# Reading a nanobody interface through its substitutions

The target is a coil containing protein from unclassified Caudoviricetes.

Target sequence: MKTSHKELLKQLSKDSHDYFEVTEGKHPELVEELNNLIQGEYVQLTINKRCYLVQQDTYDFVGYQTVTFTNLSTTKNLNLSDL

Starting nanobody, numbered sequentially: QVQLQESGGGLVQAGGSLTLSCAVSGLTSRTRALGWFRQAPGKEREFVAAIFVREGDTYYTDSVKGRFTISRDNAKNTVFLQMNSLKPEDTAVYYCAAEVVRILPSTGLVERFDYWGQGTQVTVSS

Co-folded model of the target and the binder:
Amino acid sequence: MKTSHKELLKQLSKDSHDYFEVTEGKHPELVEELNNLIQGEYVQLTINKRCYLVQQDTYDFVGYQTVTFTNLSTTKNLNLSDL
Amino acid sequence: QVQLQESGGGLVQAGGSLTLSCAVSGLTSRTRALGWFRQAPGKEREFVAAIFVREGDTYYTDSVKGRFTISRDNAKNTVFLQMNSLKPEDTAVYYCAAEVVRILPSTGLVERFDYWGQGTQVTVSS
């Protein structure tokens, strides 16, 4: 992965710890690199010591692909007693 | 639940201007984009313009670039479409739309939901 793309992901993670997106409309080369890393529906990636679930989404309103980054520390094991 | 209400449609002469408004309620922190679509008689609904909520980036279909401007007023929860240099081929029902994401708390997987208004008619006479 290009150094500039790594720095972009670090900055996006810093700006939004829990969730952020990369769209083909704004960062087409980065989306292509991410698509090559995702061999199924998702992959896990550590950015700034946070583990993200990295998922390809369907095409957005404008027809661009979006890649979503969800911080796995914000997910939790649900207990039936908590429901 | 997101609710969308369009207004501002009507009849206008070719070369004229019109501003559409969309009142939006029920937005969540995970609203990805707000936008406008249109459907002409006998055609499929097509993308017109979108604004991405977090970064503010705007996108337009090629046939409206330079003529239409999407904007929003966060204080009033309103999305606008300024339509200039209108052509008869812009005649359509215009729909306001919201693209919202939900993150499943147990997995972190993302689901997308699209919400639509009822539509407002725009008619451009030659």

All structures here, and every gain or loss reported, are computational estimates rather than measurements.

## E99K+P105K

In the binder's CDR3, E99 rests against target D60 and F61, while P105 forms a backbone hydrogen bond with target K76. What does lysine do at both positions?

The pair is predicted to impair binding. No reliable pose emerges, so neither substitution can be singled out.

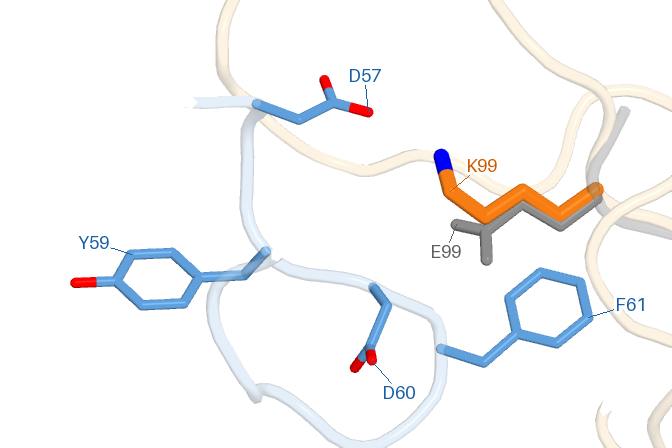
E99K overlaid on the parent's pose near target D57, Y59, D60 and F61, with the old side chain gray, the new one orange and target residues blue. Here and below, any dashes link polar atoms that lie close in one sampled model; a bond that most other predictions lack is treated as absent in the text.

## E99R+P105I

How do arginine beside target D60 and isoleucine beside target K76 compare with the same glutamate and proline?

They are predicted to be very harmful, and the binder's placement is again uncertain. Offering target D60 a positive partner seems insufficient, at least when the proline is also lost.

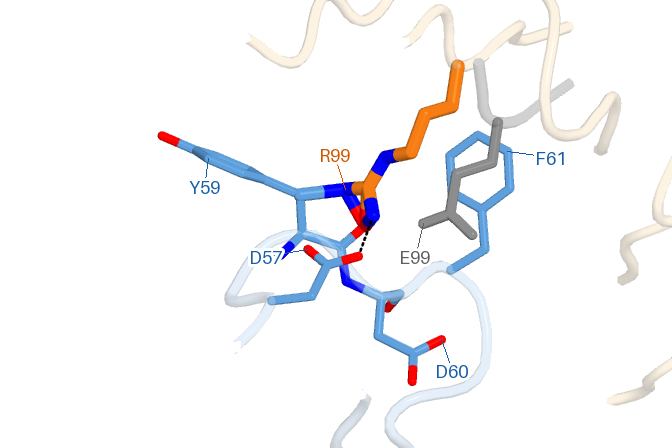
E99R near target D57, Y59, D60 and F61.

## A33I+E99Y

Binder A33, in CDR1, and E99 both touch target F61. What happens with larger side chains around that ring?

This variant is predicted to destabilize the complex greatly. It yields no dependable pose, leaving crowding as only a possible explanation.

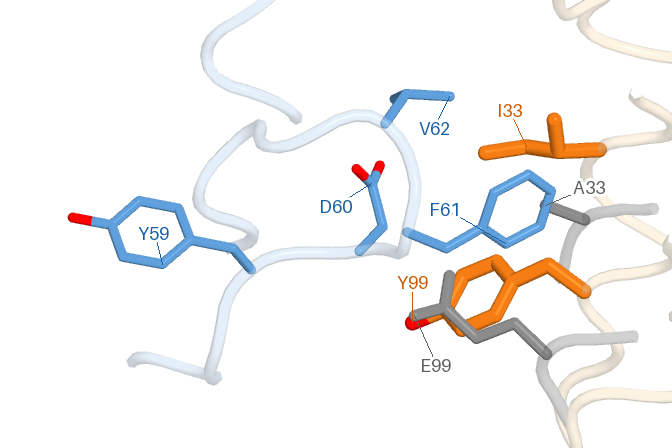
E99Y and A33I with target Y59, D60, F61 and V62.

## S106T

Binder S106, in CDR3, only grazes target T75 and K76. What difference does an added methyl group make?

It is predicted to improve binding. Threonine settles against target L78, probably giving the leucine a small nonpolar partner while keeping a hydroxyl. This variant becomes the parent.

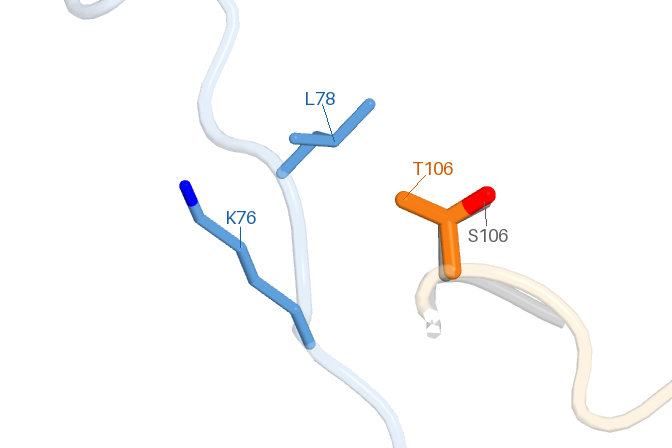
S106T beside target K76 and L78.

## A33I+R112K

In this parent, binder A33 brushes target F61, and R112 in CDR3 hydrogen-bonds to target T58 and the backbone of target Y59. How do isoleucine and lysine fare?

The combination is predicted to be harmful. I33 reaches target Y59 and K112 forms a salt bridge with target D57, but the arginine's hydrogen bonds disappear, as does binder E99's contact with target D60. The new interactions may not repay those losses.

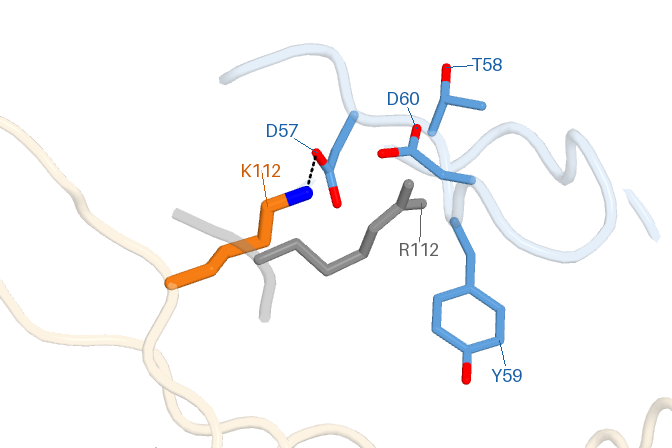
R112K near target D57, T58, Y59 and D60.

## R54K+D114T

Binder R54, in CDR2, lightly touches target S16 and Y19, and D114, in CDR3, skims target F61. What follows from changing these peripheral residues?

Together they are predicted to stabilize the complex, and both enter the parent. Their own contacts stay faint, while binder R112 now lies against target D60 and E99 sits close to that like charge. Removing an aspartate near an acidic surface might help, but the contacts offer no clear explanation.

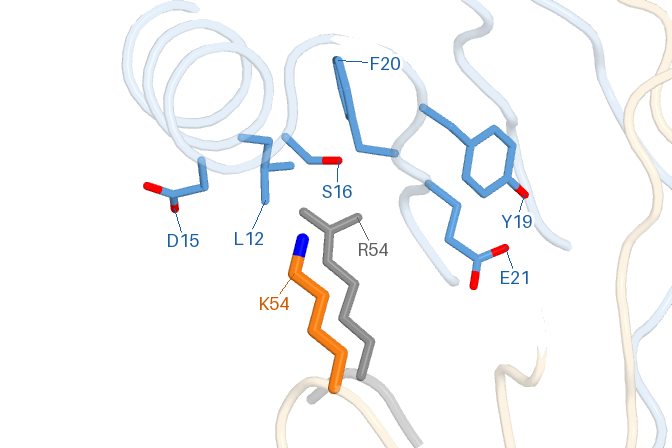
R54K with target S16, Y19 and neighboring residues.

## P105S

Binder P105 bonds to target K76 through its backbone, which serine could also do. Does the side chain matter?

Serine is predicted to impair binding severely, leaving no trustworthy pose. Proline's ring probably holds CDR3 in a suitable shape, which would also fit the earlier lysine and isoleucine results.

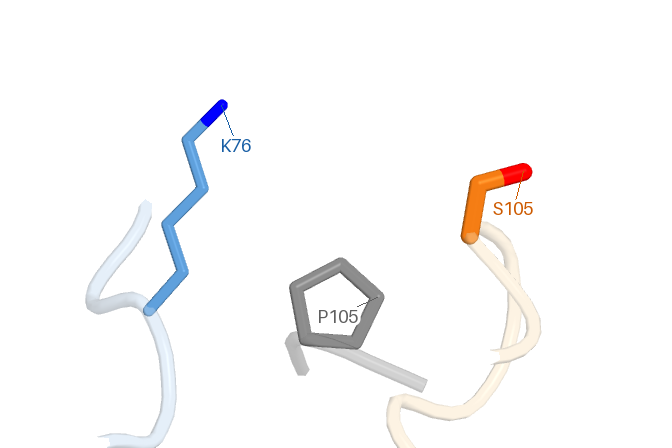
P105S overlaid on the parent's pose beside target K76.

## V101L+L109I

In CDR3, binder V101 leans on target Y19 and L109 on target Y42. How does the interface respond to these conservative hydrophobic substitutions?

The pair is predicted to be harmful. Both tyrosine contacts survive and binder T114 gains contact with target F61, but binder D57 and Y59 lose their packing with target K26 and G25. Altered shapes in CDR3 may shift how CDR2 sits.

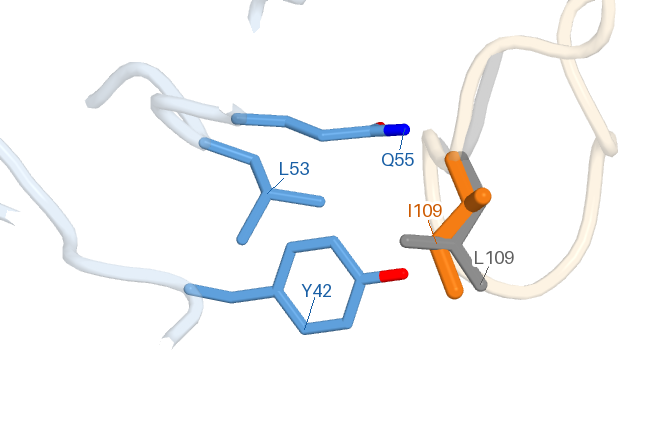
L109I near target Y42, L53 and Q55.

## T114A

Binder T114 makes only glancing contact with target F61. What does trimming it to alanine do?

This is predicted to destabilize the complex. Alanine still grazes the ring and binder R112 gains contact with target D57, but binder A33 no longer rests against target F61. Threonine may therefore support the surrounding pocket indirectly.

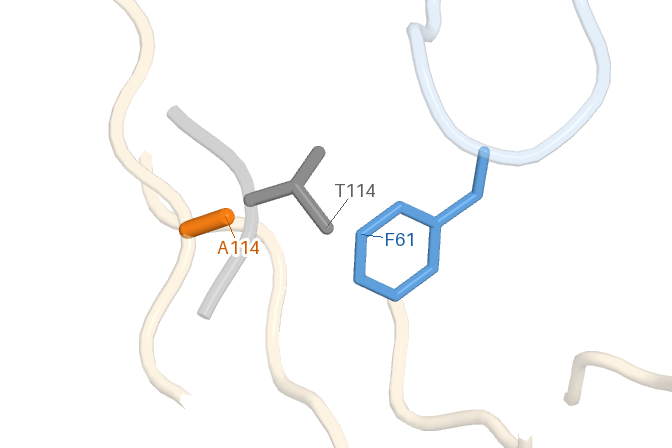
T114A beside target F61.

## I103V

Binder I103, in CDR3, lies against target Y19. How does a side chain one carbon smaller compare?

Valine is predicted to impair binding. It touches both target Y19 and T70, so lost contacts do not account for the result. Isoleucine may simply fill the space better.

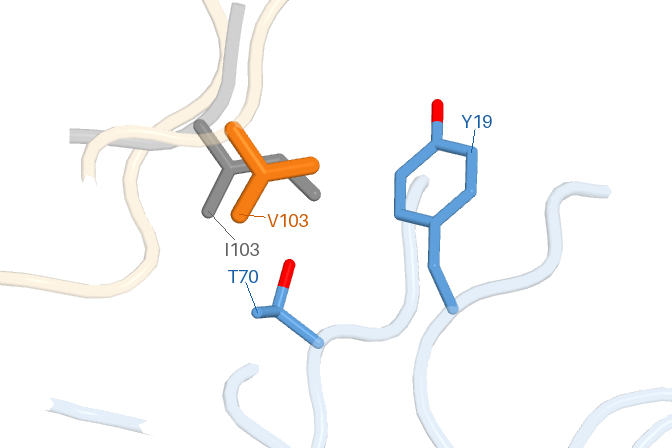
I103V with target Y19 and T70.

## E99R+T106G

Binder E99 sits near the like charge of target D60, touches target F61 and hydrogen-bonds to its backbone, while T106 meets target L78. What comes of reversing that charge and removing the threonine side chain?

The variant is predicted to be highly harmful and has no credible pose. Arginine may forfeit the backbone hydrogen bond, and glycine may loosen the loop, but their effects cannot be separated.

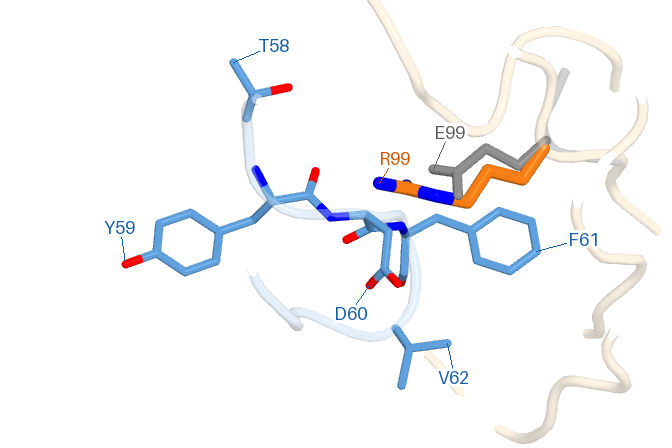
E99R overlaid on the parent's pose near target T58, Y59, D60, F61 and V62.

## D57T+T106P

Binder D57, in CDR2, forms a salt bridge with target K26, and T106 contacts target L78. What is the effect of a neutral threonine and a second consecutive proline?

The complex is predicted to be strongly destabilized. The binder adopts another pose, where neither new residue keeps steady contact. The lost charge pair, a distorted CDR3 or both could be responsible.

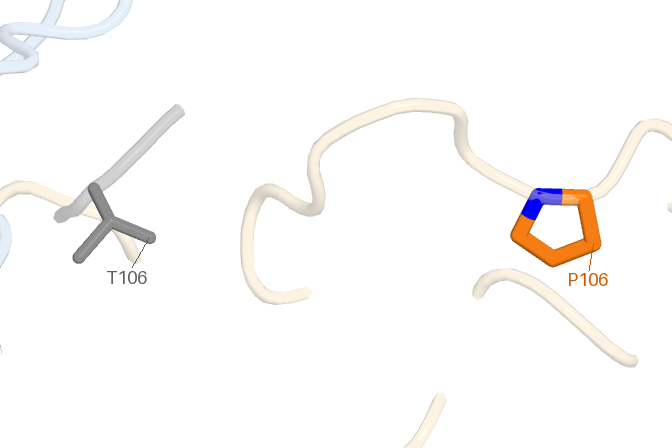
T106P with the two designs superimposed.

## T114I

Binder T114 sits at the edge of target F61. What does a larger, wholly nonpolar side chain do there?

Isoleucine is predicted to be harmful, although it does pack against the ring. Binder R32 trades its salt bridge with target D60 for one with target D57, and binder R112 leaves target D60 for the backbone of target Y59. Given the alanine result, threonine's size and hydroxyl may suit this neighborhood better than a purely nonpolar group.

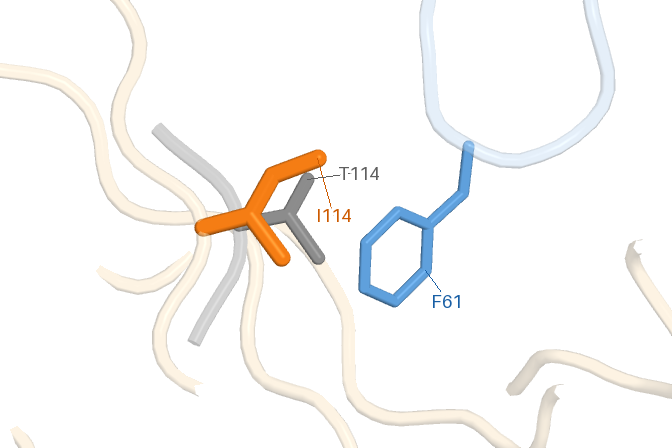
T114I beside target F61.

## Y59W+A97L

Binder Y59, in CDR2, covers target G25, V62 and Y64, while A97, at the base of CDR3, touches target F61. How does extra bulk play out?

It is predicted to impair binding. Both new residues keep those partners and framework F47 gains contact with target F61, but binder V101 loses target Y19. The larger groups may nudge CDR3 out of place.

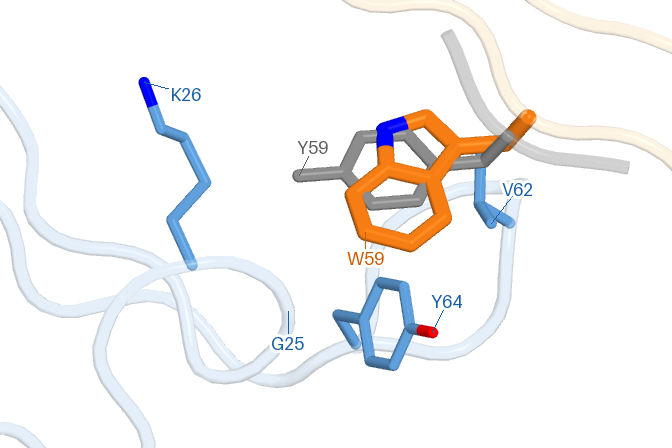
Y59W with target G25, K26, V62 and Y64.

## E55D+V110N

Binder E55, in CDR2, forms a salt bridge with target K26. V110, in CDR3, touches target T68 and hydrogen-bonds through its backbone to target Q55. What happens with a shorter acid and a polar amide?

The pair is predicted to be very harmful. In the altered pose, D55 still pairs with target K26, but N110 has no lasting contact. This points tentatively to asparagine, which favors an extended backbone less than valine does.

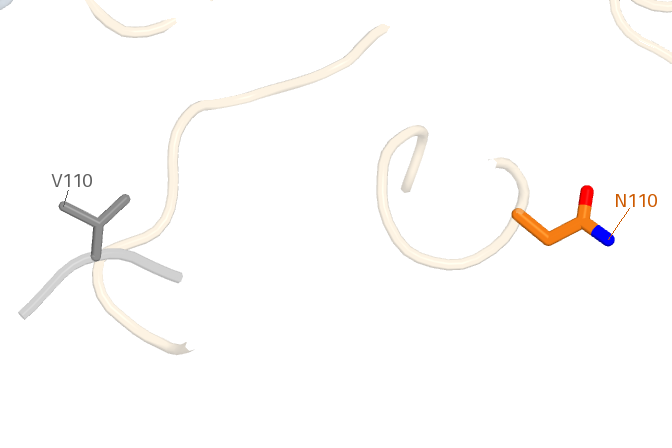
V110N with the two designs superimposed.

## T106R+G108D

Binder T106 rests by target L78, and the backbone of G108 hydrogen-bonds to target T70. How does this stretch of CDR3 respond to charges?

They are predicted to destabilize the complex sharply. The pose changes, and neither residue holds on to the target. Arginine may suit the leucine poorly, or the loop may need glycine's small size and flexibility.

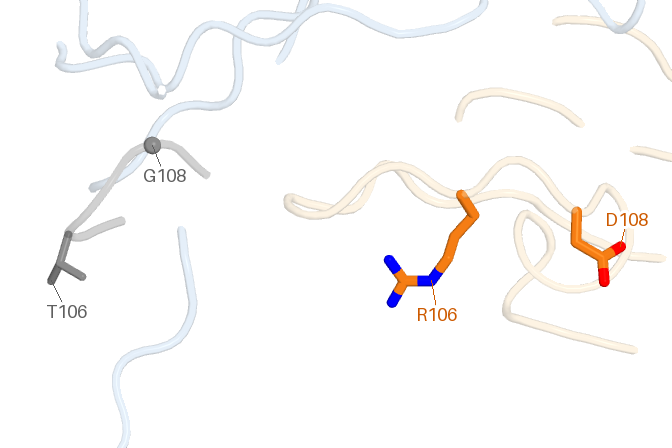
G108D and T106R with the two designs superimposed.

## R32L+E55D

Binder R32, in CDR1, forms salt bridges with target E21 and D60, and E55 forms one with target K26. What results from leucine paired with the shorter acid?

This variant is predicted to improve binding and becomes the parent. L32 merely brushes target Y19 and E21, while D55 keeps its salt bridge. Binder R112 moves from target D57 and D60 to pair with target E21, K54 hydrogen-bonds to target S16, and V110 reaches target Y19. Binder E99 also loses its close like-charge encounter with target D60. Removing one arginine may free the other to settle, though neither substitution is tested alone.

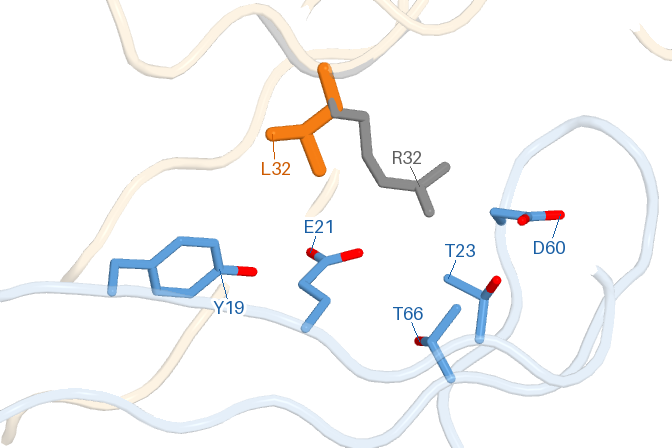
R32L near target Y19, E21, T23, D60 and T66.

## What this target wants from a binder

The best design carries R32L+R54K+E55D+S106T+D114T. It is predicted to bind far better than the start, with moderate confidence in the modelled interface.

Final sequence: QVQLQESGGGLVQAGGSLTLSCAVSGLTSRTLALGWFRQAPGKEREFVAAIFVKDGDTYYTDSVKGRFTISRDNAKNTVFLQMNSLKPEDTAVYYCAAEVVRILPTTGLVERFTYWGQGTQVTVSS

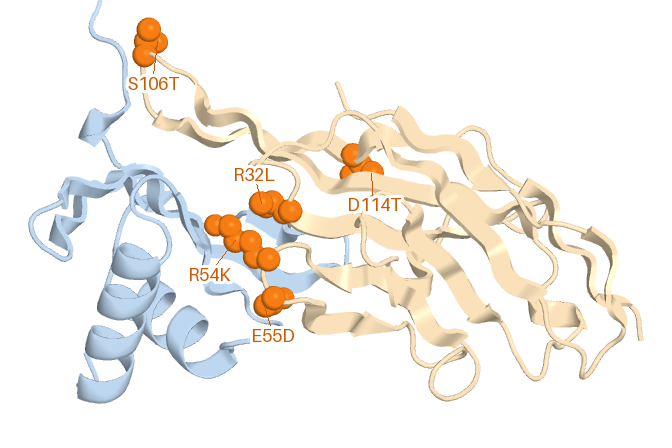
The final complex, with the target pale blue, the binder pale orange and side chains that differ from the start as orange spheres.

The predictions favor enclosing target F61 with small binder residues, A33, A50 and A97, alongside F37 and E99. Binder F47, F52 and Y59 supply aromatic cover for target V62. Every variant replacing E99 does worse, though each also carries another substitution.

In CDR3, they favor keeping P105 and G108, whose backbones bond to target K76 and T70, and a threonine at 106 against target L78. Hydrophobic V101, I103 and V110 meet target Y19, and L109 meets target Y42 and L53.

The favored charges are acids at binder 55 and 57 for target K26, and R112 for target E21. The best design also has leucine at 32, lysine at 54 and threonine at 114, where both alanine and isoleucine fare worse.

The predictions argue against replacing P105 or shortening I103 and, less directly, against adding bulk around target F61, placing charges at binder 106 and 108, or making 110 polar.